Sequence edits to an antibody Fv modelled against a BON domain-containing protein

The target was a BON domain-containing protein from Aquitalea sp. LB_tupeE.

Target sequence: MGSHAIIAHAEDAPVSDEQLASNVKNALDSDPELKALNLHVVSKKQEVTIDGKMTDDQQMYKAGVIAEKVPGVKFVINNMNM

Starting Fv, with heavy (H:) and light (L:) chains each numbered sequentially: VH: EVQLQQSGTVLARPGTSVKMSCKASGYTFTNAFMHWVKQRPGQGLEWIGSINPKNGNTNYKQKFKGKAKLTAVTSASTAYMEVNSLTNEDSAVYYCTRSRASGALKYWGQGTLVTVSA VL: DIQMTQTTSSLSASLGDRVTIGCRASQDIRGFLNWYQQKPDGAVRLLIYYENLLASGVPSRFSGSGSGTHFSLTISNLEQEDIGTYFCHQNYSSPLTFGSGTKLEIK

All structures and outcomes were computed rather than measured, with the effect of each edit inferred from how favorably the predicted interface was rated.

The first variant combined H:G103T/L:Y50D. H:Gly103, in CDR-H3, had grazed target Tyr61, while L:Tyr50, in CDR-L2, had rested against Val65 on a target helix. The pair ranked far worse than the starting design, which remained the baseline. No reliable binding pose emerged, so neither new contacts nor the share of each edit could be established.

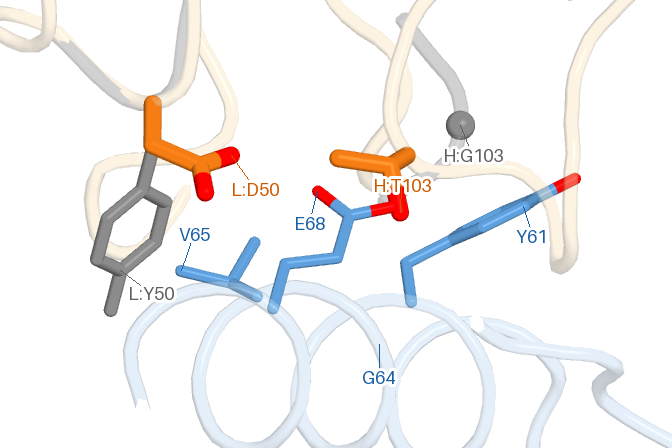
L:Y50D/H:G103T laid onto the earlier pose near target Tyr61, Gly64, Val65 and Glu68, with old side chains gray, new ones orange and target residues blue. The close-ups each come from a single predicted structure, whose polar contacts are dashed; a bond that most other predictions lack is treated as absent in the text.

H:R100A removed a CDR-H3 arginine that had formed a salt bridge with Glu68 of the target. Predicted affinity rose, and this variant became the baseline. The alanine made only marginal contact with Glu68. An exposed salt bridge may repay little of the cost of desolvating and ordering a long side chain, which could explain why this one was dispensable.

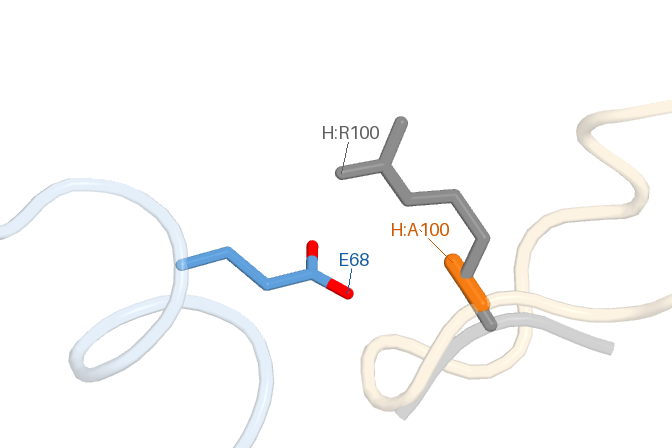
H:R100A beside target Glu68.

In CDR-L3, L:Y92L replaced a tyrosine that lay against target Gln58 and shared a backbone hydrogen bond with it. The result was a predicted loss, and the edit was dropped. Leucine kept both interactions. L:Arg30 also moved against Gln58 and away from the like charge of target Lys62, while L:Leu53 gained contact with target Lys69. These contacts did not account for the loss, although a flat ring may cover the glutamine better than a branched side chain does.

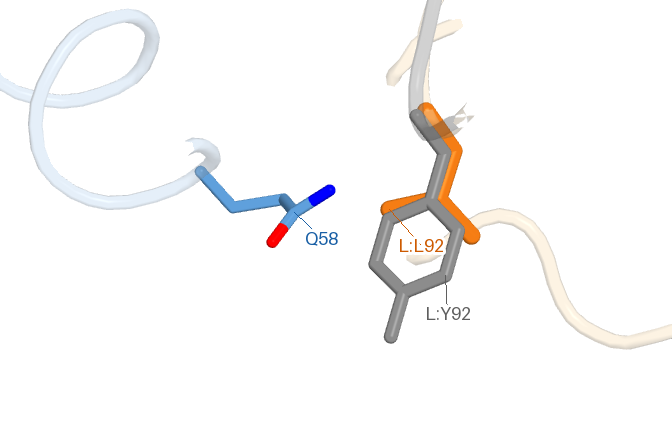
L:Y92L beside target Gln58.

H:S102N enlarged a CDR-H3 serine that had sat against target Val65. The variant ranked worse and was set aside. The pose shifted, leaving the asparagine in faint contact with target Tyr61, and L:Arg30 no longer lay close to Lys62. The space against the helix was probably too tight for the larger side chain.

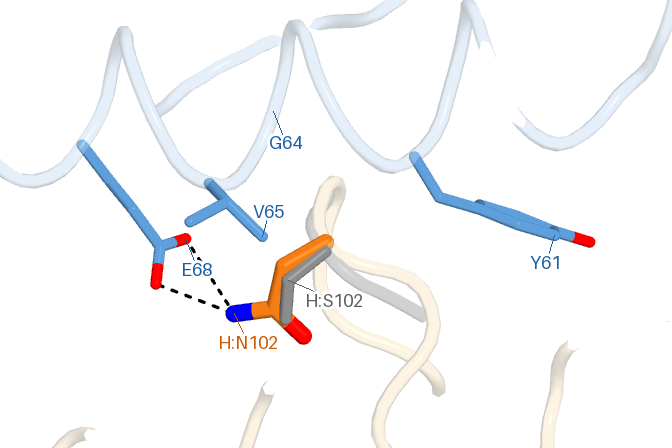
H:S102N with target Tyr61, Gly64, Val65 and Glu68.

L:Y50D was then tested alone, again removing the ring that covered target Val65. It produced a large predicted loss, leaving the baseline unchanged. The Fv adopted a different pose in which the aspartate had no consistent target contact. A short, charged side chain is a poor partner for valine, so the loss of nonpolar cover was the likely cause. This edit might have been enough to explain the earlier paired result, leaving the effect of H:G103T unknown.

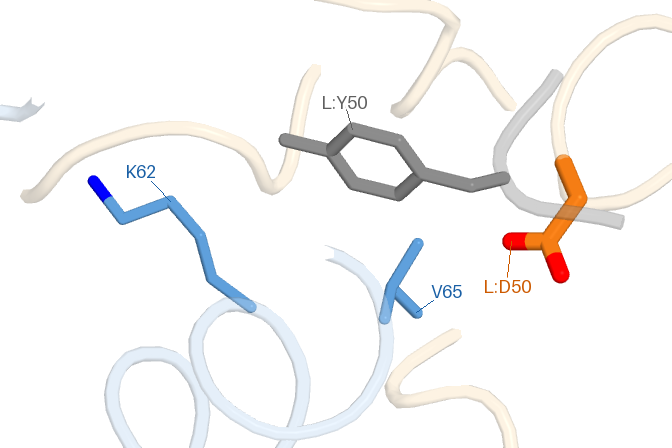
L:Y50D with target Lys62 and Val65.

H:A32F introduced an aromatic ring at a CDR-H1 position where alanine had made no lasting contact with the target. The predicted gain was large, and the edit joined H:R100A in the baseline. H:Phe32 settled against Phe75, in a target loop, while H:Arg98 lost its contact with that residue and L:Leu53 gained one with target Lys69. Pairing two aromatic rings probably buried this hydrophobic surface more effectively than the arginine had.

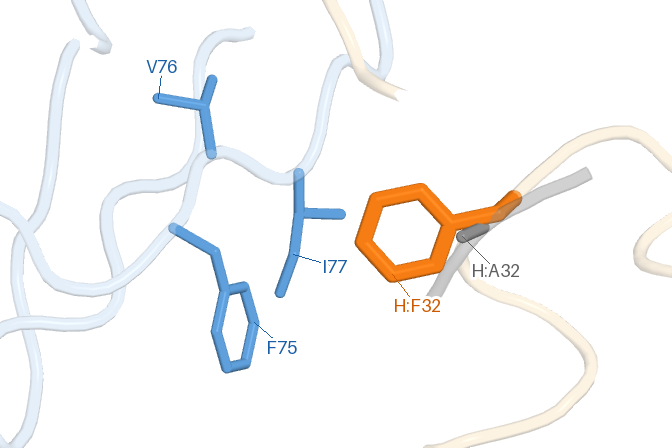
H:A32F with target Phe75, Val76 and Ile77.

The next variant, H:F32L/L:Y50E, replaced both the ring facing target Phe75 and the ring facing target Val65. It ranked far worse and was not retained. In the different pose that resulted, H:Leu32 met target Tyr61, while L:Glu50 touched Val65 and formed a salt bridge with target Lys69. The new ion pair apparently did not make up for the two aromatic contacts, but the pairing prevented either edit from being assigned the loss.

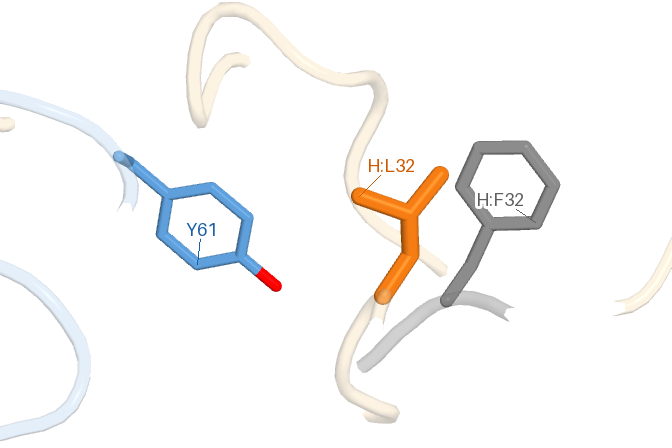
H:F32L near target Tyr61, with the old binder laid onto the new pose.

H:F32L on its own exchanged the partner of target Phe75 for an aliphatic side chain. Predicted affinity fell sharply, so the baseline kept phenylalanine. Leucine still reached Phe75, which suggested that hydrophobic contact alone was insufficient and that the breadth and flatness of the ring mattered.

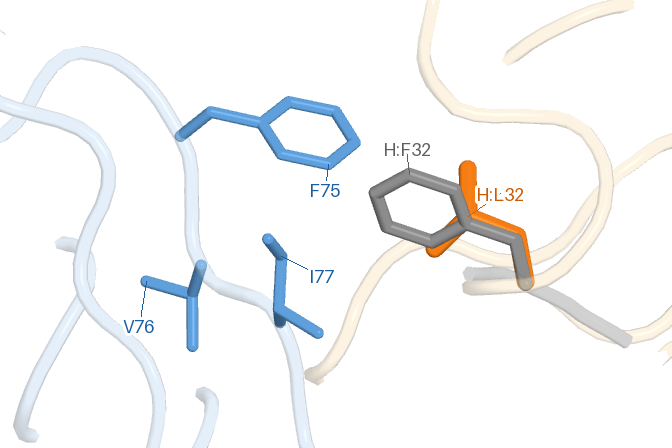
H:F32L with target Phe75, Val76 and Ile77.

L:Y92E placed an acidic residue where tyrosine had leaned on target Gln58 and made a backbone hydrogen bond to it. The edit was predicted to impair binding and was discarded. Glutamate preserved the contact and the bond, as leucine had. Because a backbone bond needs no particular side chain, the two results pointed to a contribution from the tyrosine side chain itself.

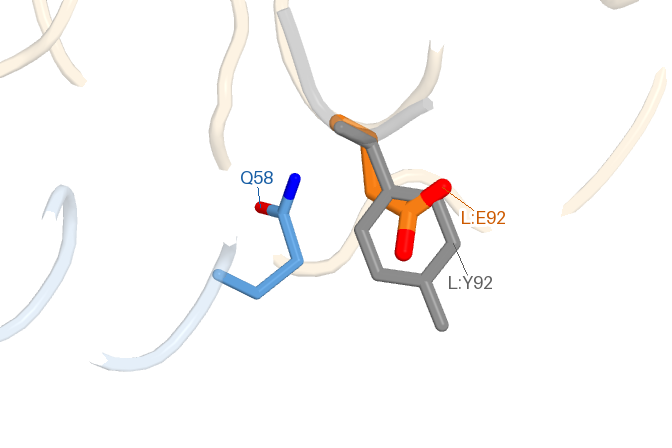
L:Y92E beside target Gln58.

L:F32Y/L:Y92H altered two light-chain aromatics. L:Phe32, in CDR-L1, had contacted target Gln58, Tyr61 and Lys62, and L:Tyr92 had made its usual contact and backbone bond with Gln58. The combination ranked worse, and neither edit was kept. L:Tyr32 hydrogen-bonded to the Gln58 backbone and stayed against Gln58 and Tyr61, but not Lys62. L:His92 both touched Gln58 and hydrogen-bonded to it. The new polar interactions may have done little more than replace bonds to water, though the two edits could not be separated.

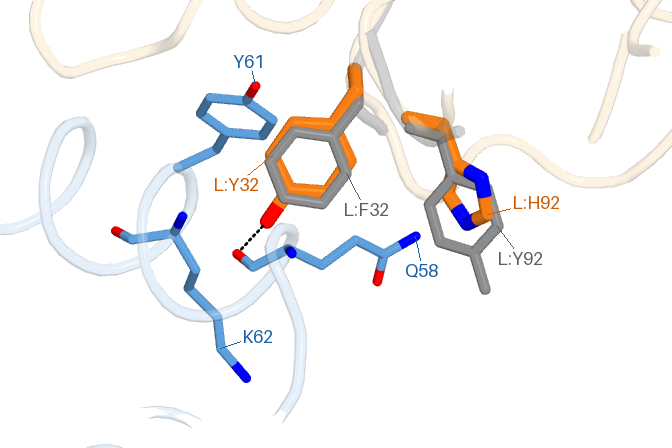
L:F32Y/L:Y92H with target Gln58, Tyr61 and Lys62.

H:A100G deleted the methyl group of an alanine that only brushed target Glu68. A predicted loss followed, and alanine stayed in the baseline. Glycine had no stable target contact, although neighboring H:Ala101 gained one with target Gly64. Since the alanine had touched so little, its advantage over glycine may have lain in restraining the CDR-H3 backbone.

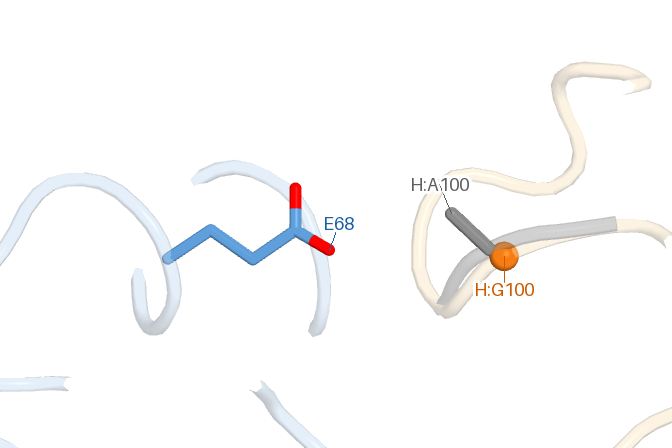
H:A100G beside target Glu68.

With H:F32I, a beta-branched side chain took the place of the ring against target Phe75. This variant ranked far worse and was rejected. Isoleucine held no consistent contact with the target. H:Asn31 also lost its contact with target Ile77, and H:Lys54 its hydrogen bond to target Asn79. The phenylalanine therefore seemed to help seat the surrounding heavy-chain residues along this part of the target.

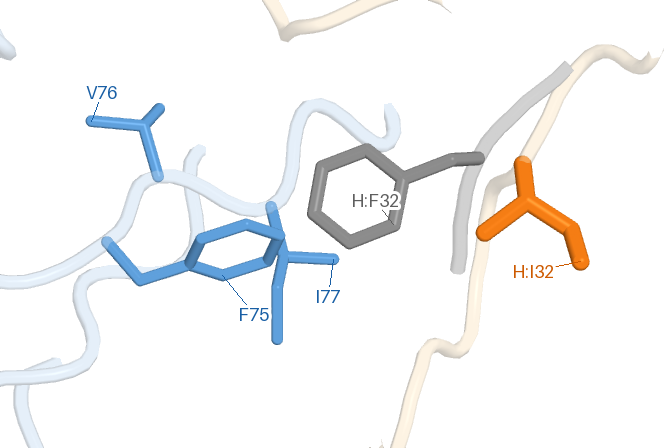
H:F32I with target Phe75, Val76 and Ile77.

H:A100R/L:E51L restored arginine in place of the alanine near target Glu68 and changed a CDR-L2 glutamate that had no regular target contact. Predicted affinity fell, and the baseline stood. The salt bridge to Glu68 returned, while L:Leu51 remained out of steady contact. The outcome agreed with the earlier preference for alanine over arginine, but a contribution from L:E51L could not be excluded.

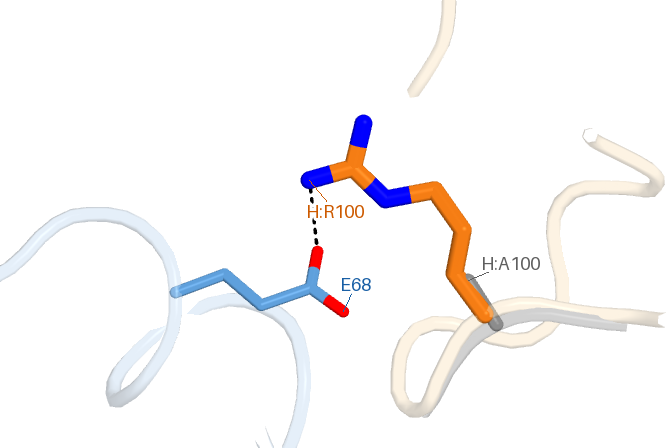
H:A100R beside target Glu68.

H:N31H/L:G31L changed one residue in each CDR1 loop. H:Asn31 had lain against Ile77, on a target strand, whereas L:Gly31 had made no persistent contact. The pair was predicted to improve binding, and both edits entered the baseline. H:His31 kept the Ile77 contact, and L:Leu31 did not engage the target. The hydrogen bond from H:Lys54 to target Asn79 disappeared, as did the contact between L:Phe32 and target Lys62. Histidine may have offered Ile77 a broader surface, or leucine may have stiffened CDR-L1, but neither edit was tested alone.

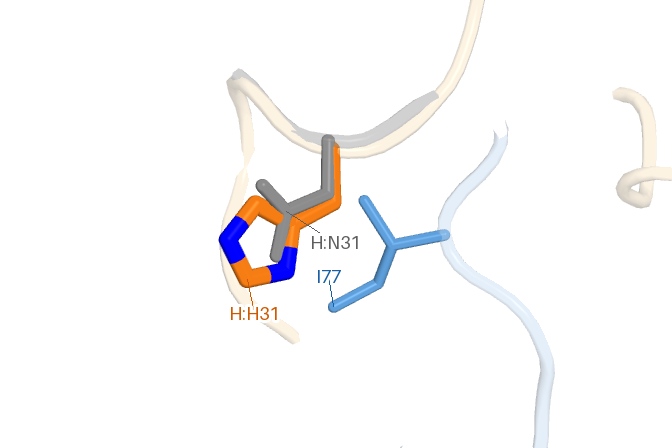
H:N31H beside target Ile77.

L:F32Q substituted a flexible polar side chain for the ring spanning target Gln58 and Tyr61. It gave a large predicted loss and was not carried forward. Glutamine only skimmed the two residues, suggesting that this face of the helix needed a broad side chain to cover it.

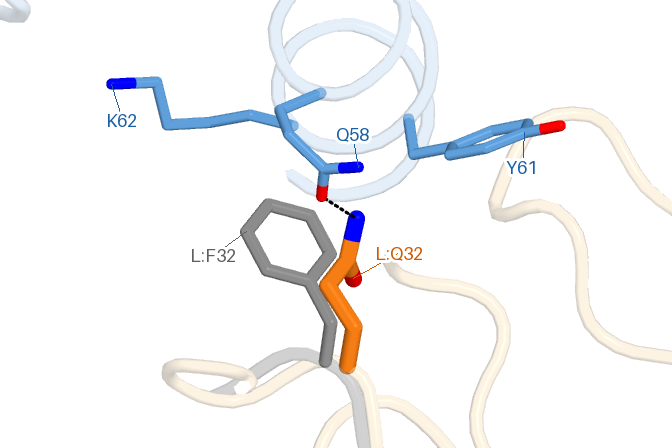
L:F32Q with target Gln58, Tyr61 and Lys62.

H:S102M lengthened the serine, which in this baseline lightly touched target Tyr61, Gly64, Val65 and Glu68. The variant ranked far worse, and serine was retained. Methionine contacted Val65, but the Fv bound in a different pose. Both polar asparagine and nonpolar methionine had now displaced the binder, making size the more likely constraint where CDR-H3 approached the helix near Gly64.

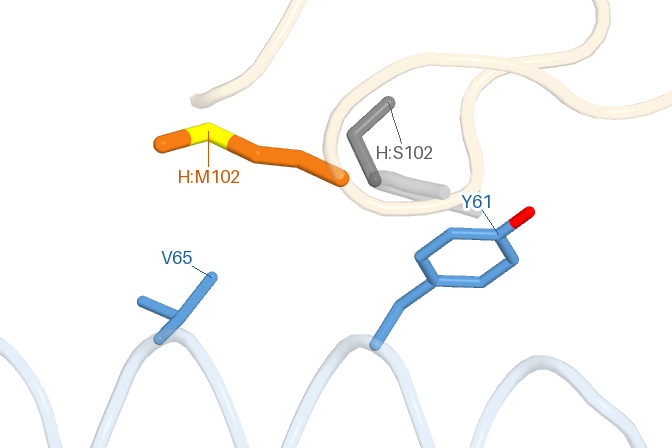
H:S102M near target Tyr61 and Val65, with the old binder laid onto the new pose.

L:Y92L was revisited on the updated baseline, where tyrosine still had its contact and backbone hydrogen bond with target Gln58. The edit was again predicted to impair binding and was left out. Leucine stayed against Gln58 but this time lost the backbone bond, while L:Arg30 gained a hydrogen bond to Gln58. Leucine thus ranked below tyrosine with or without the backbone bond, consistent with a preference for the tyrosine side chain.

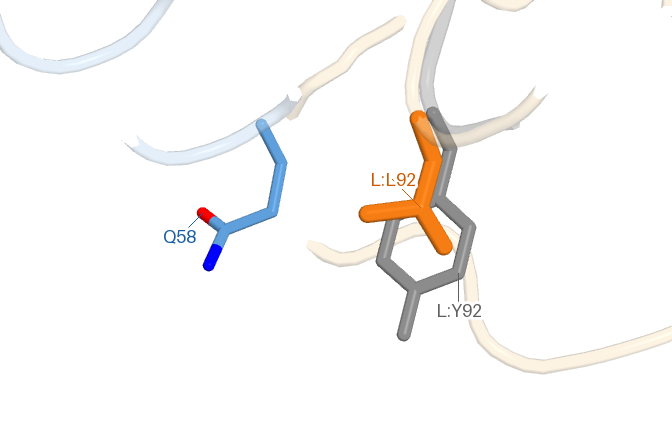
L:Y92L beside target Gln58.

H:F32Y/H:G103L added a hydroxyl to the ring facing target Phe75 and put leucine in place of the glycine that just reached target Tyr61. Predicted affinity fell steeply, and the baseline was unchanged. The complex could not be modelled with confidence. Leucine may have crowded or distorted CDR-H3, or the hydroxyl may have fitted poorly near Phe75. Both variants that replaced H:Gly103 lacked a dependable pose, but each carried a second edit.

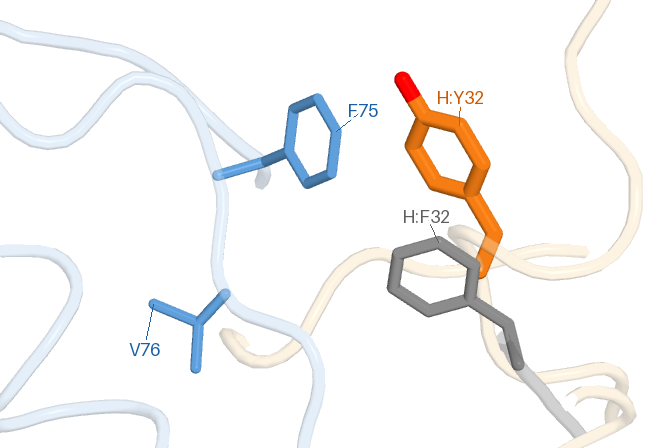
H:F32Y with target Phe75 and Val76.

The best design overall carried H:N31H/H:A32F/H:R100A/L:G31L. It ranked far better than the starting Fv, and its interface was predicted with confidence.

Final Fv: VH: EVQLQQSGTVLARPGTSVKMSCKASGYTFTHFFMHWVKQRPGQGLEWIGSINPKNGNTNYKQKFKGKAKLTAVTSASTAYMEVNSLTNEDSAVYYCTRSAASGALKYWGQGTLVTVSA VL: DIQMTQTTSSLSASLGDRVTIGCRASQDIRLFLNWYQQKPDGAVRLLIYYENLLASGVPSRFSGSGSGTHFSLTISNLEQEDIGTYFCHQNYSSPLTFGSGTKLEIK

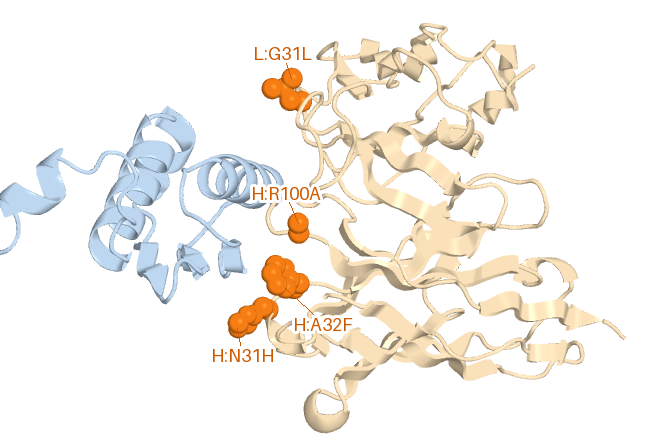
The whole final complex, with the target pale blue, the binder pale orange and side chains that differ from the start shown as orange spheres.

Overall, the predictions favored aromatic cover of two target surfaces. On the loop and strand, Phe75 was best served by phenylalanine at H:32, supported by H:His31 against Ile77 and H:Ala101 against Val76. On the helical face, they favored L:Phe32 across Gln58 and Tyr61, L:Tyr50 over Val65 and L:Tyr92 against Gln58, with L:Leu53 reaching Lys69. CDR-H3 fared best with small residues: alanine rather than arginine or glycine at H:100, serine at H:102 and, less certainly, glycine at H:103. The predictions disfavored bulk in that loop, aliphatic residues at H:32, acidic residues at L:50, glutamine at L:32, and leucine or glutamate at L:92. Variants that added a salt bridge to target Glu68 or Lys69, or new hydrogen bonds to Gln58, all ranked worse, so close nonpolar fit appeared to matter more at this site than additional polar pairing.